The target is a bacterial hydrogenase expression/formation protein, with the sequence: MAELIDRLTEQLGYPLLDQSSFDEFIQDQPFSVLFFTEDPARFPESLDVAVILPELLKQFPQLTPAVISREAERSLQGRYNFTVWPTLVLLKQGRYLGAISKVQDWDLYLRDIESLLQREPTRNPGIGIPVVVNPQQTQPCG

The starting binder is an antibody Fv, with the sequence: VH: QITLKESGPTLVKPTQTLTLTCTFSGFSLSTYLVLLSWIRQPPGKALEWLASIMGEDYKHYNPSLKSRLTVTKDTSKNQVVLTMTNMDPVDTATYYCARGKLFTVDYWGQGTLVTVSS VL: DIQMTQSPSSLSTSVGDRVTITCRASQDIYIYLAWYQQKPGKAPKLLIYDASSLQSGVASRFSGSGSGTDFTFTISSLQPEDVATYFCQQALELPLTFGQGTKLEIK

Folding the sequences together gives this model.
Amino acid sequence: MAELIDRLTEQLGYPLLDQSSFDEFIQDQPFSVLFFTEDPARFPESLDVAVILPELLKQFPQLTPAVISREAERSLQGRYNFTVWPTLVLLKQGRYLGAISKVQDWDLYLRDIESLLQREPTRNPGIGIPVVVNPQQTQPCG
Amino acid sequence: QITLKESGPTLVKPTQTLTLTCTFSGFSLSTYLVLLSWIRQPPGKALEWLASIMGEDYKHYNPSLKSRLTVTKDTSKNQVVLTMTNMDPVDTATYYCARGKLFTVDYWGQGTLVTVSS
Amino acid sequence: DIQMTQSPSSLSTSVGDRVTITCRASQDIYIYLAWYQQKPGKAPKLLIYDASSLQSGVASRFSGSGSGTDFTFTISSLQPEDVATYFCQQALELPLTFGQGTKLEIK
Repeated sequence: MAELIDRLTEQLGYPLLDQSSFDEFIQDQPFSVLFFTEDPARFPESLDVAVILPELLKQFPQLTPAVISREAERSLQGRYNFTVWPTLVLLKQGRYLGAISKVQDWDLYLRDIESLLQREPTRNPGIGIPVVVNPQQTQPCG
Repeated sequence: QITLKESGPTLVKPTQTLTLTCTFSGFSLSTYLVLLSWIRQPPGKALEWLASIMGEDYKHYNPSLKSRLTVTKDTSKNQVVLTMTNMDPVDTATYYCARGKLFTVDYWGQGTLVTVSS
Repeated sequence: DIQMTQSPSSLSTSVGDRVTITCRASQDIYIYLAWYQQKPGKAPKLLIYDASSLQSGVASRFSGSGSGTDFTFTISSLQPEDVATYFCQQALELPLTFGQGTKLEIK
């Protein structure tokens, strides 16, 4: 029995990213959405997101999807500082835009993704490196 | 309690436009991944999907009928409206409004028989 | 589009008999298959979702099994009230597609 997550990679052709392929993939895409699933037996909402993700991408054709391999999730989870699954991480040319965790209402997905696509990318939240403010007193808008 | 009810004309002449309204209660189209669908069944034949709507902006139509179908909603009235243009006698069917969680239909309206004849 | 092929198209059997109906999808639909009962002049009623999960309020004599492309619906002991048409639906993607149905009658 193949899982619904395998449909995304095996039938729909979404890249399955491991530690070695991840950084090159995210740099090559203008916008990417990364799907972190965990074990769907433990996190069954990951299957609901797997069903709806292709439909979301029809609304946002500029997003290039990828599924994160199970063995890579642990190392990459820390990069994006989330602790709940499923999680969609949005990037612009490899830089962090934000994340959407758990199953959301359809309208919320659309509004959140639109908002994230308009946002200026930031540093990855999970590294915990403080933003160093230059002496010129520039502050990022929130 | 979840309910759906179809309303509209039961007799339509060829070439006319059919307008059907689904009035529903006990759920919201804006919560979770609830899909509302129009599905028809010609007498003695299989079910045929016509259109689906989820939230505000998710609208999909049967490709073979797409030029003839429009679905709209009025969230304040808990209504979804199907419009089908250029009706023909082959379109005679029972038309159902149905609710699903994702793509599994779990609740059906009673259906309304629409007869297309001159 | 995912086509659903159902067999048999009709079936006549006796009260107490085991009934088996099959459904085949034109491509892998994993477990995303539903079974419906439709009595004459009535709307369909969901019996089984996700291939094998029994809908709330549905009698335990109804069951489903399978995954991938081949699915089976079973009534363990046919009752008089089970006279109906039964059909499957793939629940993986749009367009929603349905089997042509199996008309079940009692001898």

Binder residues carry the prefix H: or L: for the heavy or light chain, and target residues carry none. Numbering is sequential along each chain.

The site spans three stretches of the target. The light chain meets the N-terminal stretch, from Met1 to Gln11. CDR-H3 lies against a helix bearing Asp48, Val51, Ile52 and Glu55, while CDR-H1 and CDR-H2 bridge that helix and the stretch around Trp106. All structures and binding outcomes here are computer predictions, not laboratory measurements.

Step 1 introduces H:M54F, and computed binding goes down. H:Met54, in CDR-H2, rests against Trp106 in the starting design. The variant cannot be placed reliably on the target, so its contacts are unknown, but a rigid ring may fit beside the tryptophan less readily than a flexible methionine does.

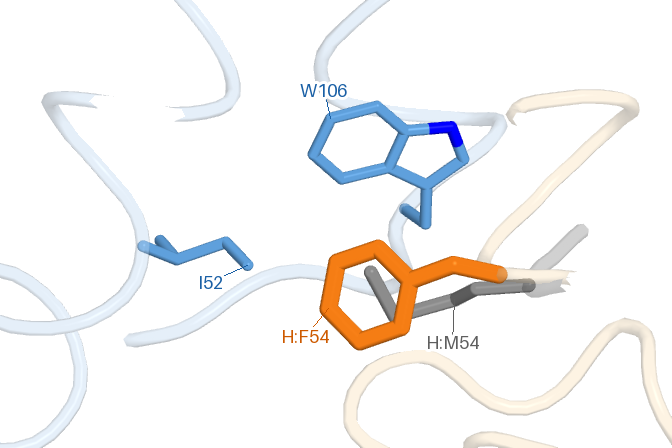
H:M54F is overlaid on the earlier design's pose, with the old side chain in gray, the new one in orange, and target residues Ile52 and Trp106 in blue. The close-ups each come from a single predicted structure, whose polar contacts are dashed; the text counts only contacts that most of the models share.

In step 2, H:Y32F underperforms the starting design in silico. H:Tyr32, in CDR-H1, uses its backbone to hydrogen-bond with Asp105 and with the backbone of Trp106. Phenylalanine lacks only the hydroxyl and could in principle keep both bonds, yet it yields no dependable pose. The hydroxyl seems to matter, although the starting contacts do not show why.

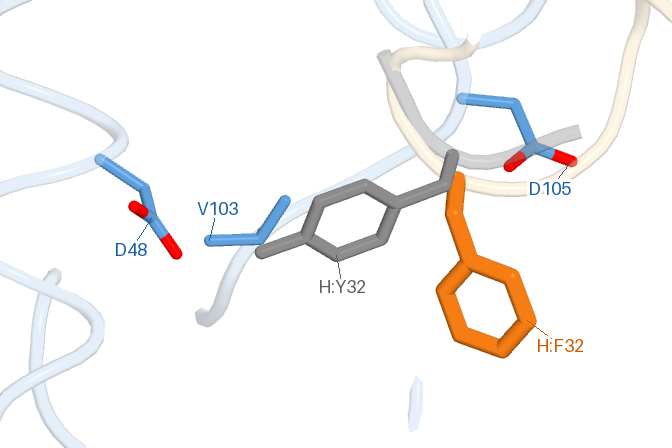
H:Y32F is shown with target residues Asp48, Val103 and Asp105.

Step 3 makes the neighbouring substitution H:T31L, and computed binding goes up. Threonine and leucine both only graze Asp105, so the contacts leave the gain unexplained. This variant becomes the best design so far.

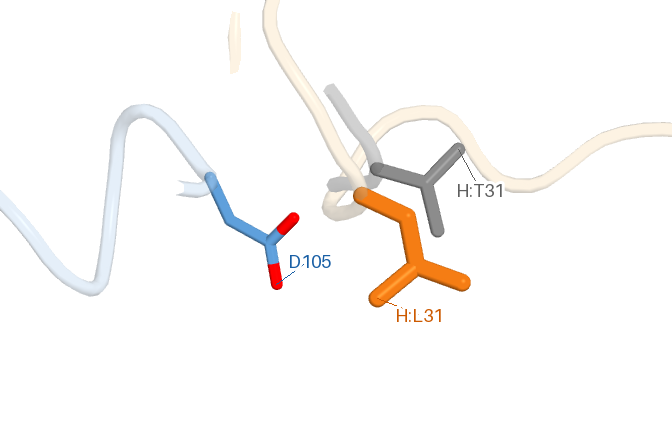
H:T31L is shown beside target residue Asp105.

With H:L102A in step 4, computed binding falls sharply. H:Leu102, in CDR-H3, sits against Val51 and Ile52, a hydrophobic patch on the target helix. The alanine variant has no clear binding mode, probably because a methyl group is too short to cover that patch.

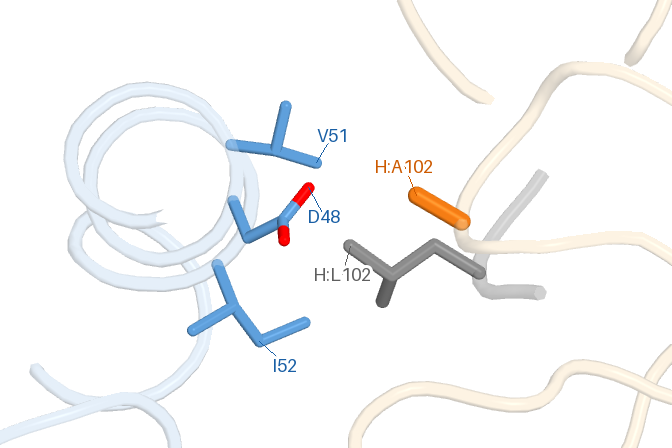
H:L102A is shown with target residues Asp48, Val51 and Ile52.

Step 5 tests L:L92E, which underperforms the best design so far by a wide margin in silico. L:Leu92, in CDR-L3, lies along Arg7, and the variant's position is unresolved. Glutamate might seem a natural partner for arginine, but L:Glu93 already forms a salt bridge with Arg7 in the starting design. A second acid may sacrifice nonpolar contact while crowding like charges together.

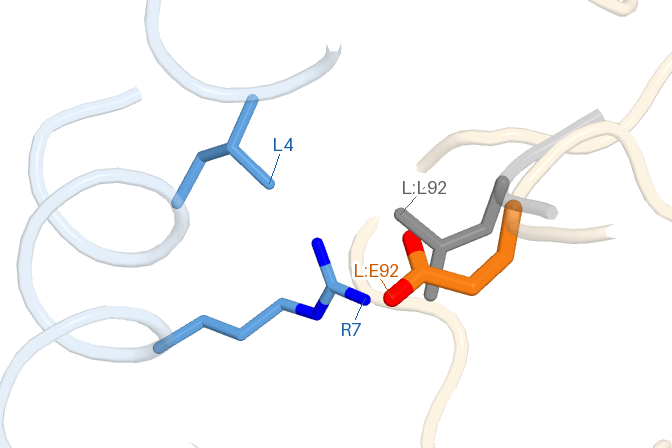
L:L92E is overlaid on the earlier design's pose, near target residues Leu4 and Arg7.

In step 6, H:F103T sends computed binding steeply down. The ring of H:Phe103, in CDR-H3, leans on Val51 and Glu55, whereas no reliable complex emerges with threonine. As with H:L102A, the result suggests that this face of the helix needs large hydrophobic partners.

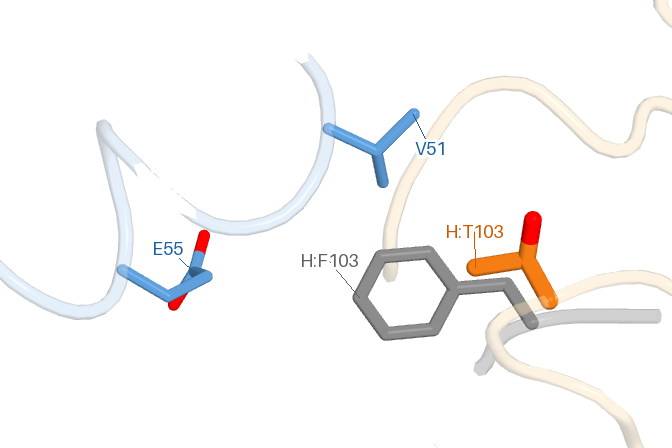
H:F103T is shown with target residues Val51 and Glu55.

Step 7 introduces H:H60L, which outperforms the best design so far in silico. Histidine and leucine at this CDR-H2 position both make only marginal contact with Glu55. Nearby, H:Tyr58 gains a hydrogen bond and packing with Gln59, while it and H:Phe103 stop packing against Glu55. The benefit may therefore be indirect, arising from how H:Tyr58 meets the helix. H:H60L is carried forward with H:T31L.

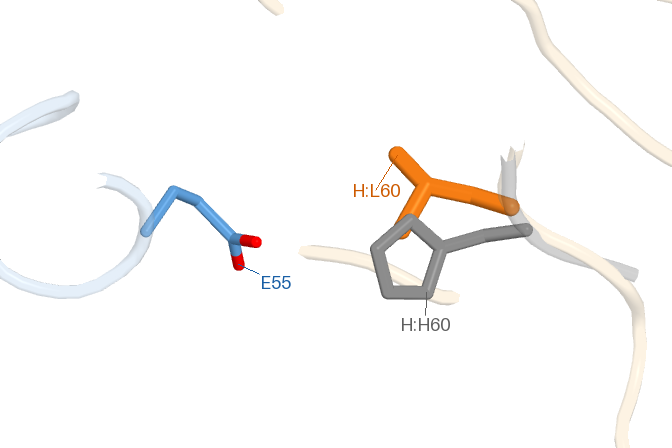
H:H60L is shown beside target residue Glu55.

Step 8 tries H:Y32S, and computed binding goes down. In the best design so far, H:Tyr32 hydrogen-bonds to Asp48 and rests on Val103, in addition to making its two backbone bonds. Serine keeps the backbone bond to Asp105 and adds a side-chain bond to it, but loses the contacts with Asp48, Val103 and Trp106. Elsewhere, H:Leu102 comes off Ile52 and L:Ser67 picks up Met1. Together with H:Y32F, this suggests that the position needs both the ring and the hydroxyl at its tip.

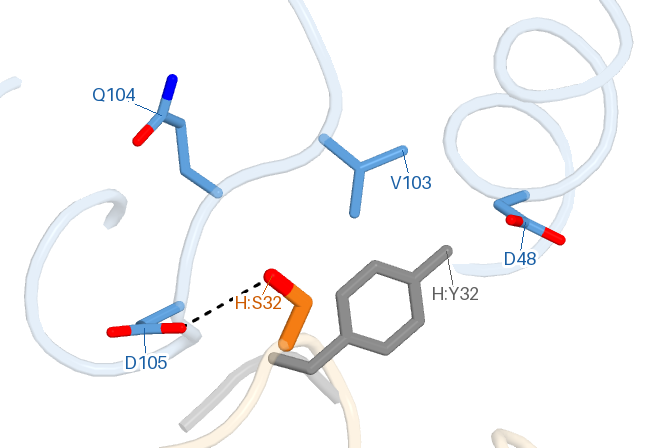
H:Y32S is shown with target residues Asp48, Val103, Gln104 and Asp105.

H:M54W, in step 9, underperforms heavily in silico. H:Met54 now touches both Ile52 and Trp106, and the tryptophan variant cannot be positioned with confidence. Both aromatic replacements do worse than methionine, which is consistent with a confined space that suits a slim, flexible side chain.

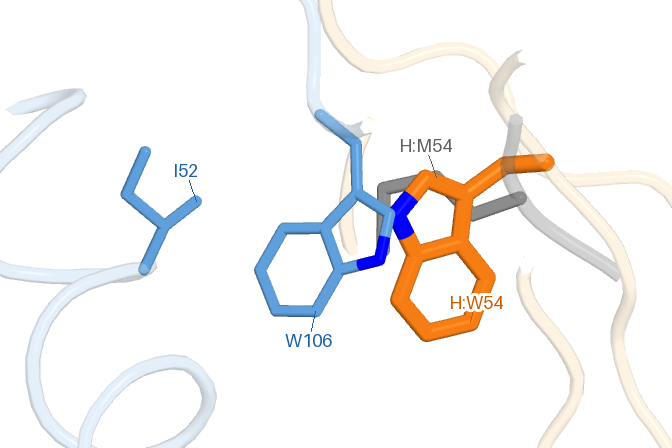
H:M54W is shown with target residues Ile52 and Trp106.

In step 10, L:Y30D brings a large drop in computed binding. L:Tyr30, in CDR-L1, lies across Glu3 and Arg7 and hydrogen-bonds to Gln11. The variant gives no trustworthy structure. Aspartate is probably too short to span these residues, and its charge may be unwelcome near Glu3.

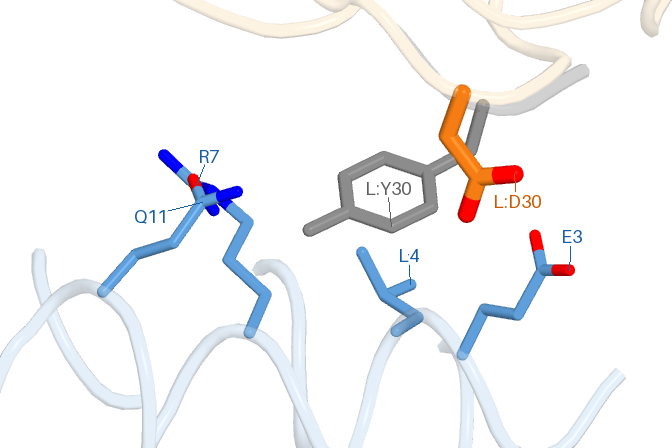
L:Y30D is overlaid on the earlier design's pose, near target residues Glu3, Leu4, Arg7 and Gln11.

Step 11 tests H:E56S, and computed binding goes far down. H:Glu56, in CDR-H2, hydrogen-bonds to Asp107 through its backbone, although this places two negative charges close together. Removing one charge looks helpful, but the variant adopts a different pose, in which H:Ser56 bonds to Asp48 instead. Glutamate may help sustain the original arrangement despite the apparent repulsion.

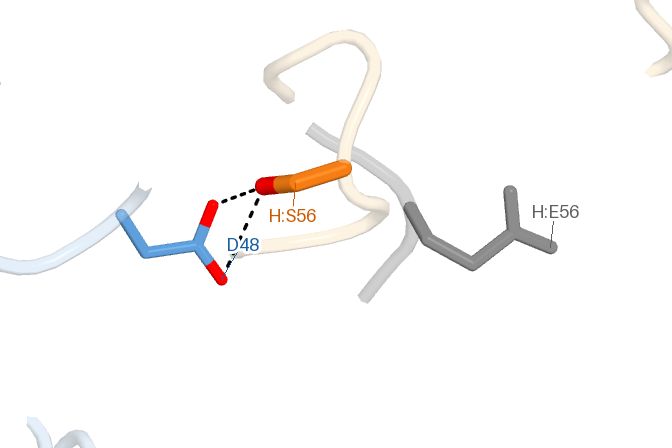
H:E56S is shown near target residue Asp48, with the old binder overlaid on the new pose.

In step 12, H:G55Q strongly underperforms in silico. H:Gly55, also in CDR-H2, only brushes Trp106 and Asp107, yet with glutamine the binding mode becomes uncertain. There may be no room for a side chain, or the loop may need a backbone conformation that glycine adopts most easily.

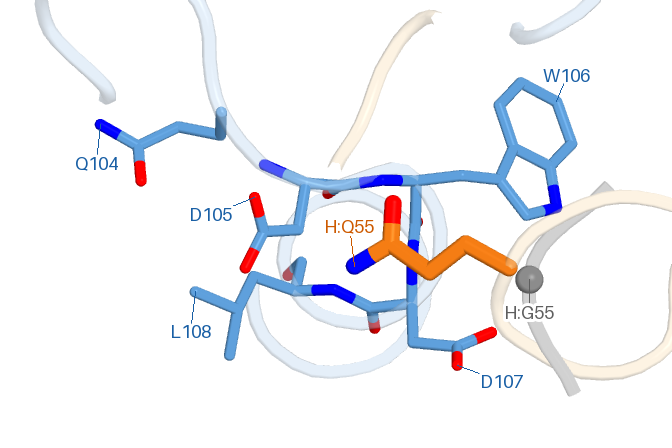
H:G55Q is overlaid on the earlier design's pose, beside target residues Gln104 through Leu108.

Step 13 tests L:Y32K, and computed binding goes up sharply. Tyrosine and lysine at this CDR-L1 position both rest against Leu4, so the contacts do not account for the gain. Lysine's long aliphatic stem may preserve the packing while its positive charge complements an acidic target, but no new salt bridge appears. The substitution joins H:T31L/H:H60L in the best design so far.

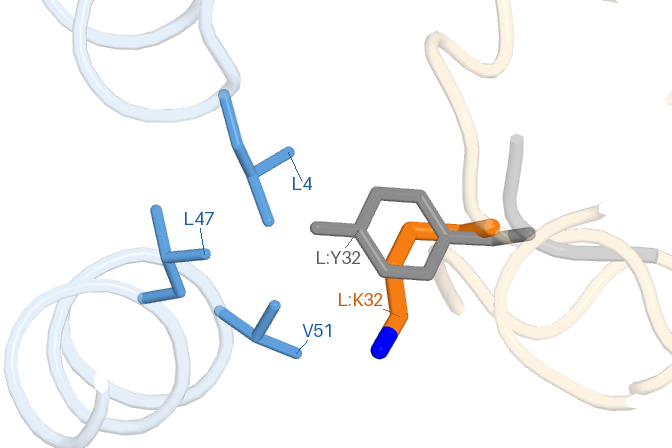
L:Y32K is shown with target residues Leu4, Leu47 and Val51.

With H:G55Y in step 14, computed binding drops steeply. Glycine again lies at the fringe of Trp106 and Asp107, and the variant has no well-defined placement. Since glutamine and tyrosine are both costly, limited space or loop geometry is a likelier cause than the chemistry of either side chain.

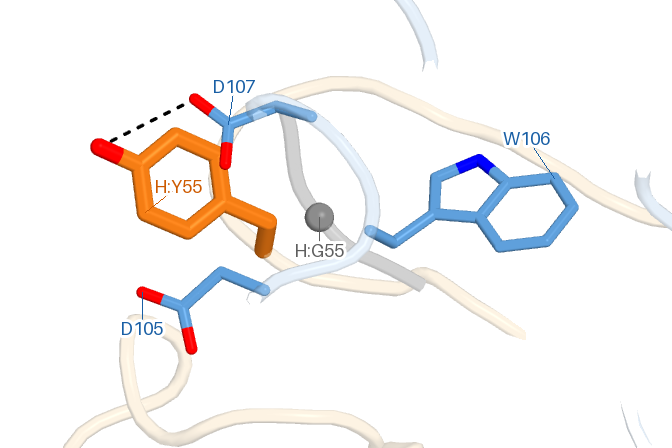
H:G55Y is shown with target residues Asp105, Trp106 and Asp107.

Step 15 applies H:L31T, restoring the starting residue, and computed binding is essentially unchanged. Either side chain just skims Asp105. The advantage that leucine shows in step 3 is thus not evident in this background and may depend on the rest of the sequence. The best design so far keeps H:Leu31.

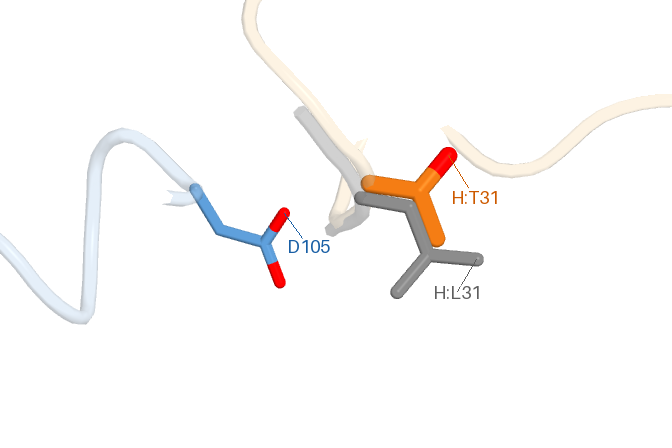
H:L31T is shown beside target residue Asp105.

The best design overall is H:T31L/H:H60L/L:Y32K, which far outperforms the starting design in silico and has a confidently predicted interface. Its sequence is: VH: QITLKESGPTLVKPTQTLTLTCTFSGFSLSLYLVLLSWIRQPPGKALEWLASIMGEDYKLYNPSLKSRLTVTKDTSKNQVVLTMTNMDPVDTATYYCARGKLFTVDYWGQGTLVTVSS VL: DIQMTQSPSSLSTSVGDRVTITCRASQDIYIKLAWYQQKPGKAPKLLIYDASSLQSGVASRFSGSGSGTDFTFTISSLQPEDVATYFCQQALELPLTFGQGTKLEIK

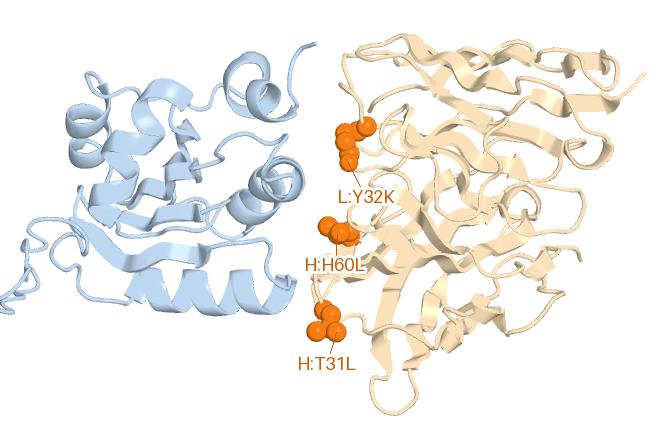
The whole final complex is shown with the target in pale blue, the binder in pale orange, and the side chains of H:T31L/H:H60L/L:Y32K as orange spheres.

Against this target, the predictions favor a hydrophobic centre bordered by hydrogen bonds. H:Leu102 and H:Phe103 supply large nonpolar side chains for the patch at Val51 and Ile52, and flexible H:Met54 fits against Trp106. Tyrosine is preferred at H:32, beside Asp105 and Trp106, and at L:30, along the N-terminal stretch. Other contacts persist but are untested by substitution: H:Leu33 nestles among Ile52, Val103, Trp106 and Tyr109, H:Tyr58 hydrogen-bonds to Glu55, and L:Glu93 pairs with Arg7. Around this centre, the predictions favor lysine at L:32 and leucine at H:60, with less certain support for leucine at H:31.

They disfavor shrinking the two CDR-H3 side chains, placing an aromatic ring at H:54, adding bulk at H:Gly55, and exchanging H:Glu56 for serine. They also disfavor acids at L:30 and L:92, where packing against Arg7 appears to be worth more than an opposite charge.